# Antibody mutations at a mixed aromatic and charged protein surface

A surface built largely from β-strands, with aromatic and aliphatic side chains lying among charged ones, poses a double problem: a binder must cover the nonpolar groups without stranding the charges away from water. The target here is an actinomycete SRPBCC domain-containing protein, and the binder is an antibody Fv.

Target sequence: MEVAADIKGHADTVWSAIRQALGAGAVGQPVDARGLTGHVERIGASPGPNELLLSLTDPVTGFLGFFAHDKSDGSTMASIQGWLFSDDAPDYIEREQPAWQAWLEGLDTEAAHR

Starting design: VH: QVQLQESGAEVMKPGASVKISCKATGYSITDKGMEWMKQRPGGGLEYIGEIFPKHDFAYYNEKFKGKATFTADTSSNTAYMQLSSLTSEDSAVYYCARVRLGEDYWGQGTTLTVSS VL: DIELTQSPATLSVTPGDSVSLSCRASQSVSLLLHWYQQKSHEPPRLLIKYASILQSGIPSRFSGSGSGTDFTLSINSVETEDFGMYFCGQVSELPLTFGGGTKLEIK

Computed backbone of the complex, before any changes:
Amino acid sequence: MEVAADIKGHADTVWSAIRQALGAGAVGQPVDARGLTGHVERIGASPGPNELLLSLTDPVTGFLGFFAHDKSDGSTMASIQGWLFSDDAPDYIEREQPAWQAWLEGLDTEAAHR
Amino acid sequence: QVQLQESGAEVMKPGASVKISCKATGYSITDKGMEWMKQRPGGGLEYIGEIFPKHDFAYYNEKFKGKATFTADTSSNTAYMQLSSLTSEDSAVYYCARVRLGEDYWGQGTTLTVSS
Amino acid sequence: DIELTQSPATLSVTPGDSVSLSCRASQSVSLLLHWYQQKSHEPPRLLIKYASILQSGIPSRFSGSGSGTDFTLSINSVETEDFGMYFCGQVSELPLTFGGGTKLEIK
């Protein structure tokens, strides 16, 4: 699964907004990412890469990665990447990928004002 | 069915530049991007980076910043990698690929030979 | 960058032998490790994804195990078509990185 959006603002700001929206403050912390349950597997350290990796347990198993990269025009390319390997992963992706795209695009509006 | 078709082998002199193409069929490079790999003689694979044409964004492995430049022509569904200031260390097979999310799509490889 | 160290560098066997190839990561990649086979003048071919999941069309004599930093590719009863190069690759973080490879050759 892969979605991406152009978001106004710098990557550090967008990345903080992603972590805040997911409640992803520390490695090992439980999360609920739009109905996916799991734990924070890795958080990129500032000033390091803006990367967040979730380990997923339900309703699908695998990993969900969140990334934010600075673009040359001062905006951010943000992406969500899913390594999903339960039997129902293809059905999940078909159903939920558009909703993840919308979630990421909606974050853009809120991140720009906070 | 995804297929990646690369341009043909190149023989170049030191100091020159070369542009390798990768035409995708079965998906839009606007939607999914394109990864690039280097393989030296003796088998070592190196990830060069990835282009996301829709977002006007490219990720470069630090080792290849200043060496490689990614572009794309979305109307022909073709990605390009330019290698500049060629040296003998650039002699390798270069692949375009899609592998990061568990896919197994590779171009056939472009052999670059840089010799004086 | 995550360094992947493969051992042995070369493995000489007779068809029918069973073998194990090692891949060790410098830091945890969780399950986000793939195994590839590469024959001369060909691109790599995915064998095992996510440490242990057999890719469609790959013979069941291939299997993978491990998580975190220590991974193994096993080939039960090597066939003549299995000779070639084997690489591990991690997809846990950018840049993607690959092991130096293990050459499986006829004894």

All structures and binding effects are computed rather than measured, and may be mistaken. Binder residues are marked HC (heavy chain) or LC (light chain) and numbered sequentially along each chain; unmarked residues belong to the target. Each mutant is compared with the parent sequence, meaning the best design up to that point.

## HC Y59H/R100K and LC Y50W/V91G

In silico, HC Y59H/R100K with LC Y50W/V91G should lower affinity sharply. In the parent, HC R100 of CDR-H3 forms a salt bridge with E2 and hydrogen bonds with Q81 and W83, while LC Y50 rests on W83 and F85. HC Y59 and LC V91 only graze the target. Lysine retains the charge but offers fewer hydrogen-bond donors than arginine. The mutant has no reliable pose, so the cause remains open.

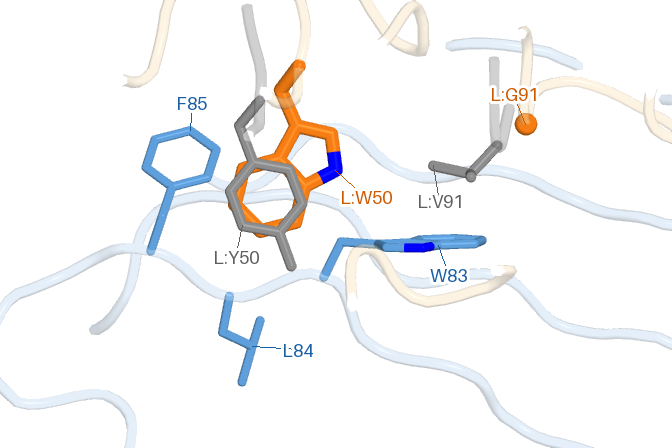
LC Y50W/V91G near W83, L84 and F85, with old side chains gray, new ones orange and target residues blue. In every panel, a dashed line is a polar contact in that particular model; the text follows the consensus of the predictions, so the two can differ.

## HC F57S and LC S30T/L31D/Y50T

Computationally, the binder carrying HC F57S and LC S30T/L31D/Y50T binds far less favorably than the parent, and cannot be placed with confidence. HC F57 had covered H69 and M77, LC S30 had hydrogen-bonded to E41, and LC L31 and LC Y50 had shared the aromatic patch of F63, W83 and F85. Small polar replacements plausibly leave these surfaces uncovered.

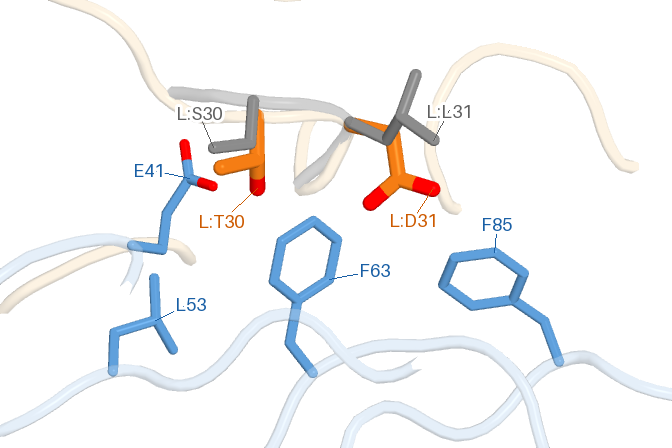
LC S30T/L31D, overlaid on the parent pose, near E41, F63 and F85.

## HC L101I and LC E93R

Predicted engagement of the target by the HC L101I and LC E93R mutant intensifies greatly. In CDR-L3, LC E93 paired with R42 but lay near the like-charged E51; arginine reverses this, bridging to E51 and packing against R42 despite their shared charge. HC I101 keeps the leucine's contact with E2 but leaves Q81 and W83, and HC R98 gains a salt bridge to E2. Relieving the acid pair may help, though neither mutation is isolated. Both are carried forward.

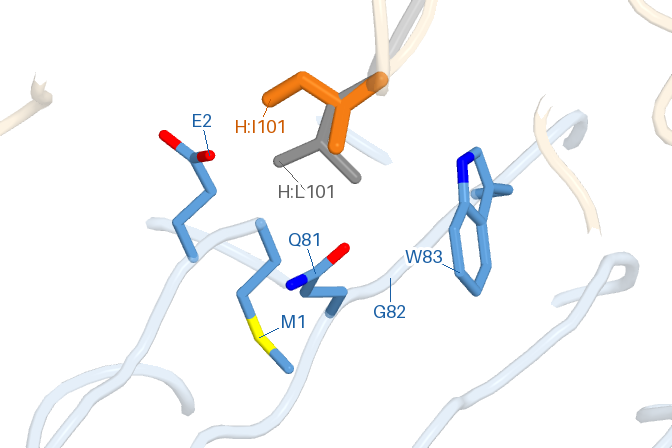
HC L101I near E2, Q81 and W83.

## HC F57L/I101M and LC S28T/I53V

The model places HC F57L/I101M with LC S28T/I53V far below the parent sequence. HC F57 had packed against H69 and M77, HC I101 against E2 and LC I53 against F85, with LC S28 at the periphery. Each exchange is fairly conservative, yet no credible pose emerges, and the contacts do not explain why.

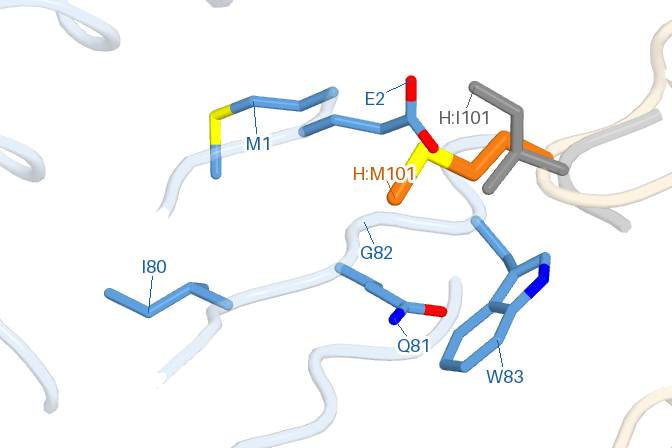
HC I101M, overlaid on the parent pose, near E2, Q81 and W83.

## HC R100I and LC S30R/L31Y/Y50L

HC R100I with LC S30R/L31Y/Y50L is expected to weaken binding severely. Isoleucine cannot reproduce the hydrogen bond from HC R100 to Q81, and leucine removes the LC Y50 ring from W83 and F85. CDR-L1 also grows bulkier where LC S30 and LC L31 met E41, F63 and F85. Crowding is possible, but no dependable pose is available to confirm it.

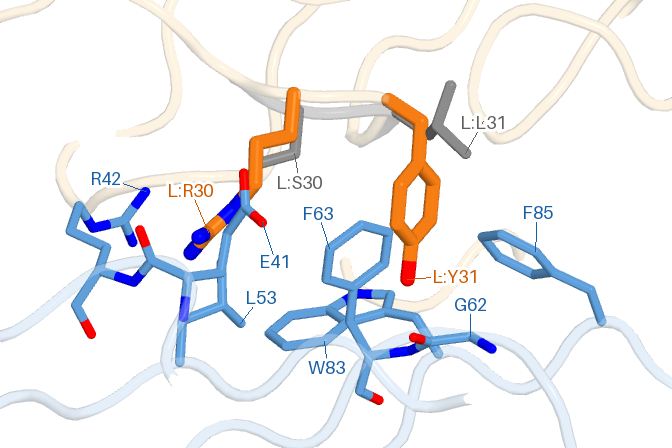
LC S30R/L31Y, overlaid on the parent pose, near E41, F63 and F85.

## HC G33R

In the calculations, the binder carrying HC G33R binds more favorably than the parent. The CDR-H1 glycine had no stable contact, whereas arginine packs against E2, forms a salt bridge with it and hydrogen-bonds to S79. HC R98 gives up its own bridge to E2, the close approach of the acidic HC E50 to E2 disappears, and HC F52 reaches A4. The gain probably reflects better compensation of the target's negative charge. This mutant becomes the parent sequence.

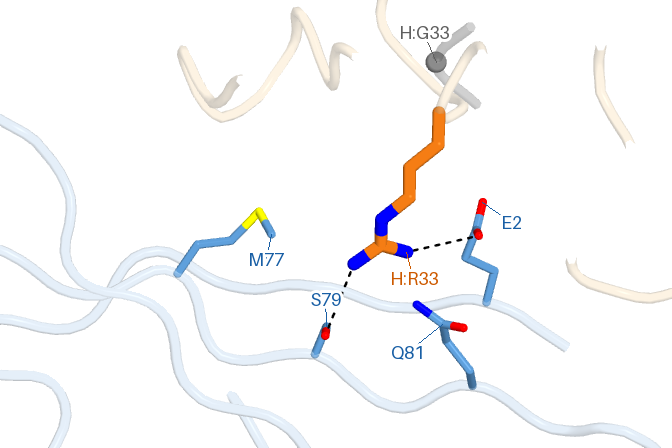
HC G33R near E2, S79 and Q81.

## HC F52Y/F57L and LC V91P/R93S

Modelled engagement strengthens with HC F52Y/F57L and LC V91P/R93S. In CDR-H2, HC Y52 leaves A4 but stays on M77 and adds a hydrogen bond to Q81, while HC L57 preserves the packing on H69 and M77. LC P91 settles against W83, which valine only brushed. LC S93 trades the salt bridge to E51 for a hydrogen bond and removes the positive charge beside R42, suggesting that a neutral residue suits a position between opposite charges.

Elsewhere, HC Y59 gains H69 and HC I101 gains M1 and Q81, while HC R33 and HC R100 lose hydrogen bonds to S79 and Q81, respectively. The four mutations share the credit and are all retained.

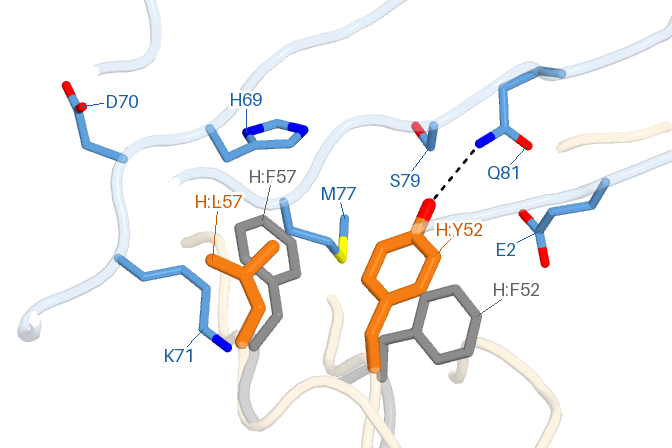
HC F52Y/F57L near H69, M77 and Q81.

## HC Y52T/L57I/Y59F and LC L31I

HC Y52T/L57I/Y59F with LC L31I ranks below the parent in predicted binding. HC T52 loses both M77 and Q81, HC I57 moves from H69 toward A4 and A5, and HC F59 extends to M77. LC I31 keeps the leucine's partners. The salt bridge from HC R33 to E2 passes to HC R98, and HC H55 lets go of D6. Disturbed polar anchoring around CDR-H2 is a plausible cause.

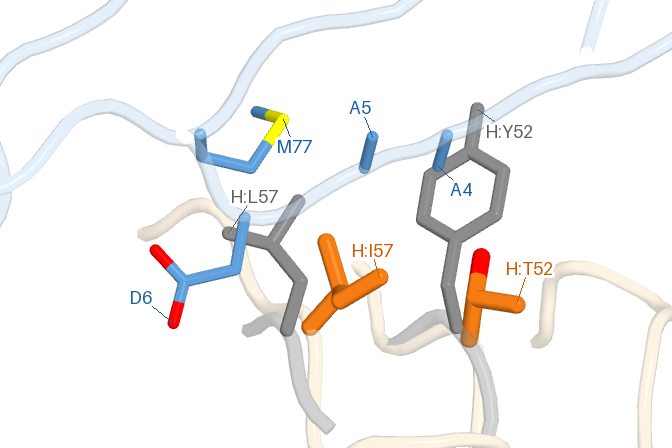
HC Y52T/L57I near A4, A5 and M77, with the parent overlaid on the new pose.

## HC R100V

In silico, HC R100V should reduce affinity. The backbone hydrogen bond to W83 survives, but valine no longer packs against Q81. HC R33 shifts toward Q81, while HC Y52 loses its hydrogen bond there and HC I101 leaves M1. The long arginine side chain therefore appears to help organize its neighbors, even without a salt bridge of its own.

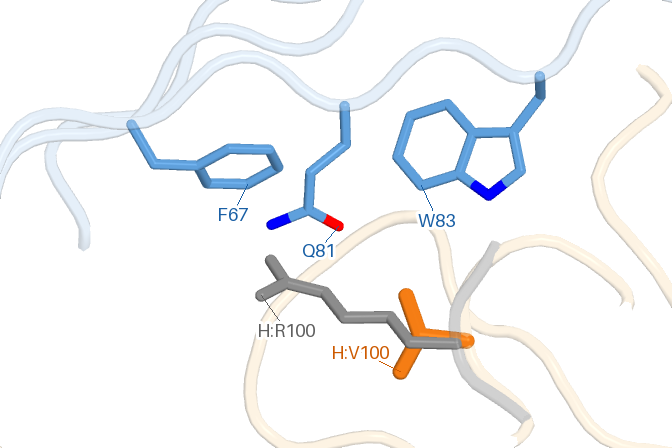
HC R100V near F67, Q81 and W83.

## LC Y50F/L94G

Computationally, the binder carrying LC Y50F/L94G compares unfavorably with the parent. LC F50 still lies on W83 and F85, and LC G94 keeps the backbone hydrogen bond to E51. Only the packing of HC Y59 on H69 is lost, so the contacts explain little. Glycine may loosen CDR-L3, or the missing hydroxyl may matter.

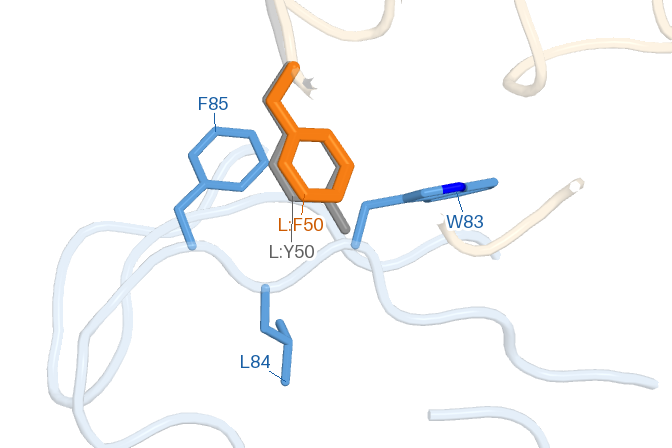
LC Y50F near W83, L84 and F85.

## HC H55F

Predicted engagement by the HC H55F mutant wanes. Phenylalanine reproduces the histidine's packing on A4, A5, D6 and M77 and its backbone hydrogen bond to K71, but has no ring nitrogen to bond with D6. Nearby, HC R100 replaces HC Y52 as a hydrogen-bond partner of Q81. Covering a carboxylate without satisfying it is the likely penalty.

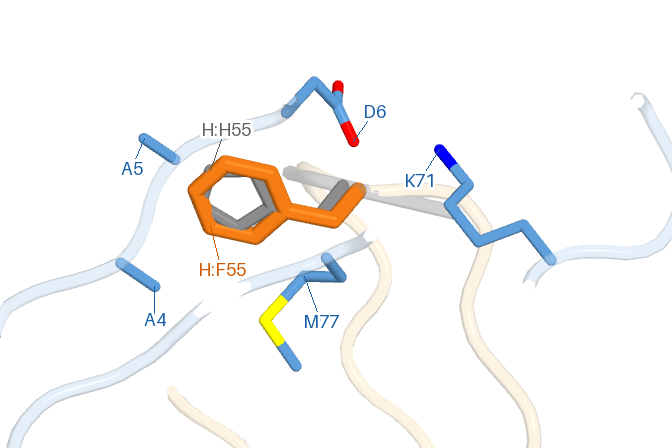
HC H55F near D6, K71 and M77.

## LC V29Y/I53Q

The prediction puts LC V29Y/I53Q about level with the parent sequence, which is kept. LC Y29, like the valine, only skims R42, and LC Q53 largely relinquishes F85. LC L31 loses F63, while LC S92 gains L53 and W83. These changes may offset one another, or the mutated positions may simply contribute little.

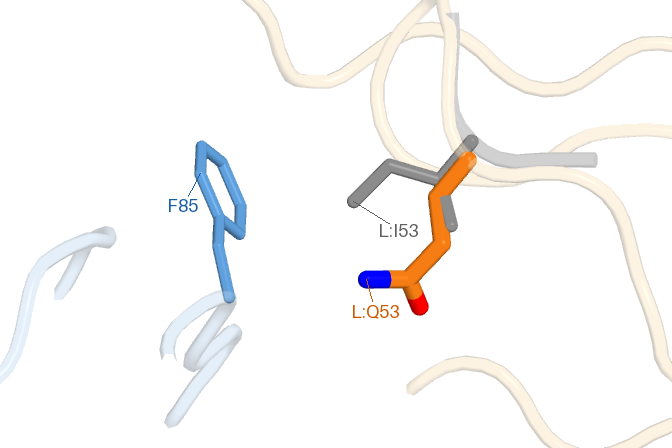
LC I53Q near F85.

## LC Y50W

LC Y50W is expected to leave affinity essentially unaltered, and is not adopted. The larger ring in CDR-L2 keeps W83 and F85 and reaches L84, but LC I53 loses F85, so coverage seems merely redistributed. This tolerance suggests that tryptophan alone did not cause the first mutant's decline, although the parent has since changed.

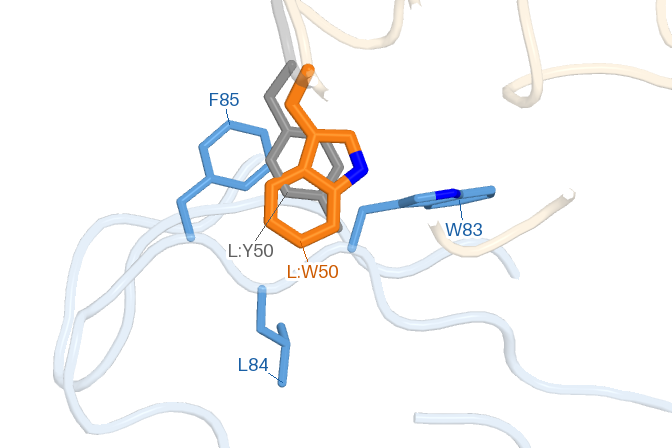
LC Y50W near W83, L84 and F85.

## LC L31V/L32D

As modelled, the binder carrying LC L31V/L32D binds much less favorably than the parent. The two CDR-L1 leucines had together covered L53, F63, W83 and F85; neither replacement holds a stable contact. The pose shifts, and CDR-H2 loses contacts with H69 and Q81. Placing a carboxylate against this nonpolar patch is probably costly, although the shorter valine may contribute.

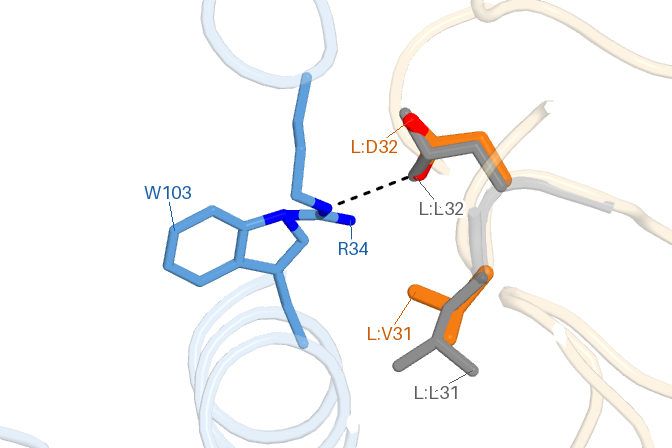
LC L31V/L32D with target residues R34 and W103, the parent being overlaid on the new pose.

## HC H55R and LC L31F/L32Y/S92P

Computed engagement falls steeply with HC H55R and LC L31F/L32Y/S92P, and the pose becomes uncertain. Arginine replaces the compact HC H55 ring that bonded to D6, larger rings replace both leucines on the aromatic patch, and proline removes the LC S92 hydroxyl that bonded to R42. Poor steric fit is plausible, but no single mutation can be blamed.

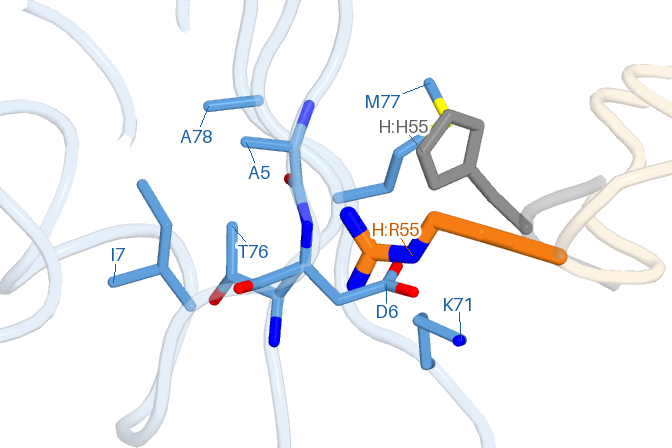
HC H55R, overlaid on the parent pose, near D6, K71 and M77.

## HC R100L and LC S30R/L32W/Y50V

The calculations rank HC R100L with LC S30R/L32W/Y50V far beneath the parent, with no trustworthy pose. The mutant gives up the arginine that lay along Q81, the serine that bonded to E41 and the tyrosine over W83 and F85. Tryptophan may also overfill the space that LC L32 occupied among L53, F63 and W83.

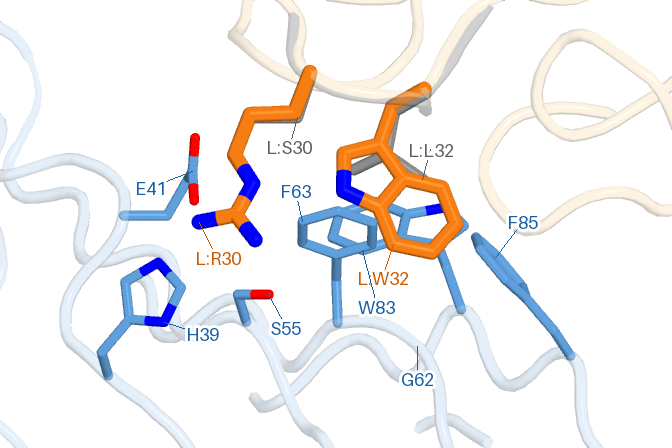
LC S30R/L32W, overlaid on the parent pose, near E41, F63 and W83.

## LC L31D/Y50I/P91L/S92T

In silico, LC L31D/Y50I/P91L/S92T should lower affinity. LC D31 keeps F63 but loses F85, LC I50 retains the tyrosine's partners, and LC L91 largely withdraws from W83. LC T92 exchanges hydrogen bonding with R42 for packing on F67 and W83, and heavy-chain contacts with Q81 and H69 also recede. The new packing apparently fails to repay these losses.

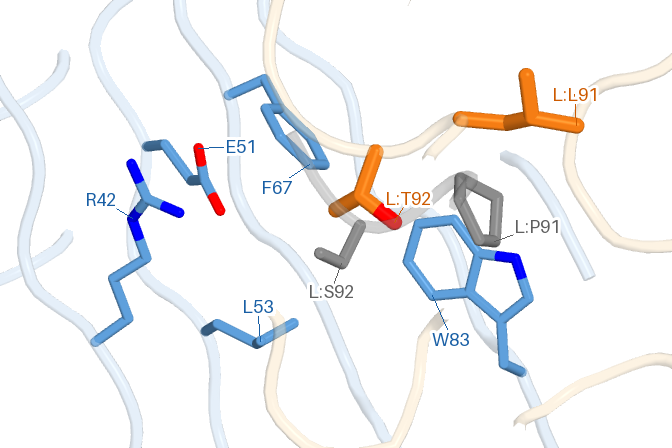
LC P91L/S92T near R42, F67 and W83.

## LC L32V

Computationally, the binder carrying LC L32V binds far less favorably than the parent. Leucine spans L53, F63 and W83, whereas valine, one carbon shorter and branched nearer the backbone, reaches only F63. Since both are nonpolar, reach and shape appear decisive here.

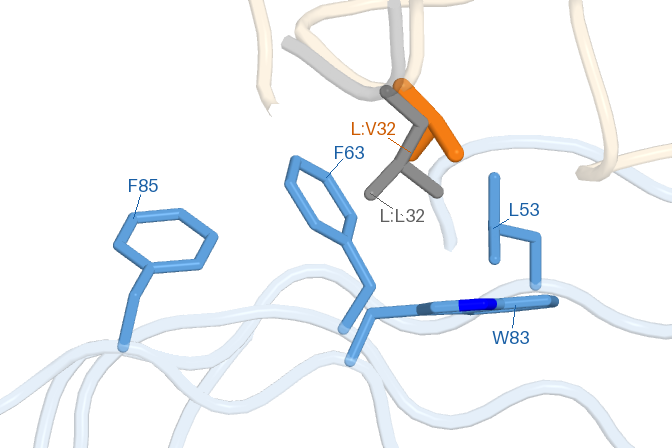
LC L32V near L53, F63 and W83.

## What the target asks of a binder

The best design overall carries HC G33R/F52Y/F57L/L101I and LC V91P/E93S. It is predicted to bind far better than the starting design, with a confidently modelled interface.

Final design: VH: QVQLQESGAEVMKPGASVKISCKATGYSITDKRMEWMKQRPGGGLEYIGEIYPKHDLAYYNEKFKGKATFTADTSSNTAYMQLSSLTSEDSAVYYCARVRIGEDYWGQGTTLTVSS VL: DIELTQSPATLSVTPGDSVSLSCRASQSVSLLLHWYQQKSHEPPRLLIKYASILQSGIPSRFSGSGSGTDFTLSINSVETEDFGMYFCGQPSSLPLTFGGGTKLEIK

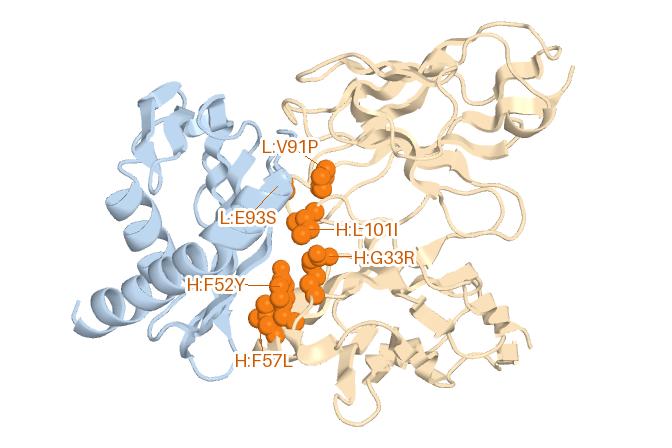
The final complex, with the target pale blue, the binder pale orange and side chains that differ from the start as orange spheres.

The predictions favor close nonpolar coverage of L53, F63, W83 and F85 by the light chain. Leucine at LC 32 has the clearest support. It is accompanied by leucine at LC 31, proline at LC 91 and tyrosine at LC 50, where tryptophan serves about equally well.

On the heavy chain, they favor arginine at HC 33 facing E2, a hydrogen-bonding histidine at HC 55 facing D6, and the long arginine at HC 100 along Q81. Support for HC Y52, HC L57 and HC I101, which between them cover M1, H69, M77, Q81 and W83, comes only from combined mutations. The same caution applies to the serines at LC 30, 92 and 93, which offer neutral hydrogen bonds to E41, R42 and E51.

The predictions disfavor shortening LC 32 or HC 100 and placing a purely nonpolar ring against D6. With less certainty, they also argue against acids or bulky replacements in CDR-L1 where it meets the aromatic patch.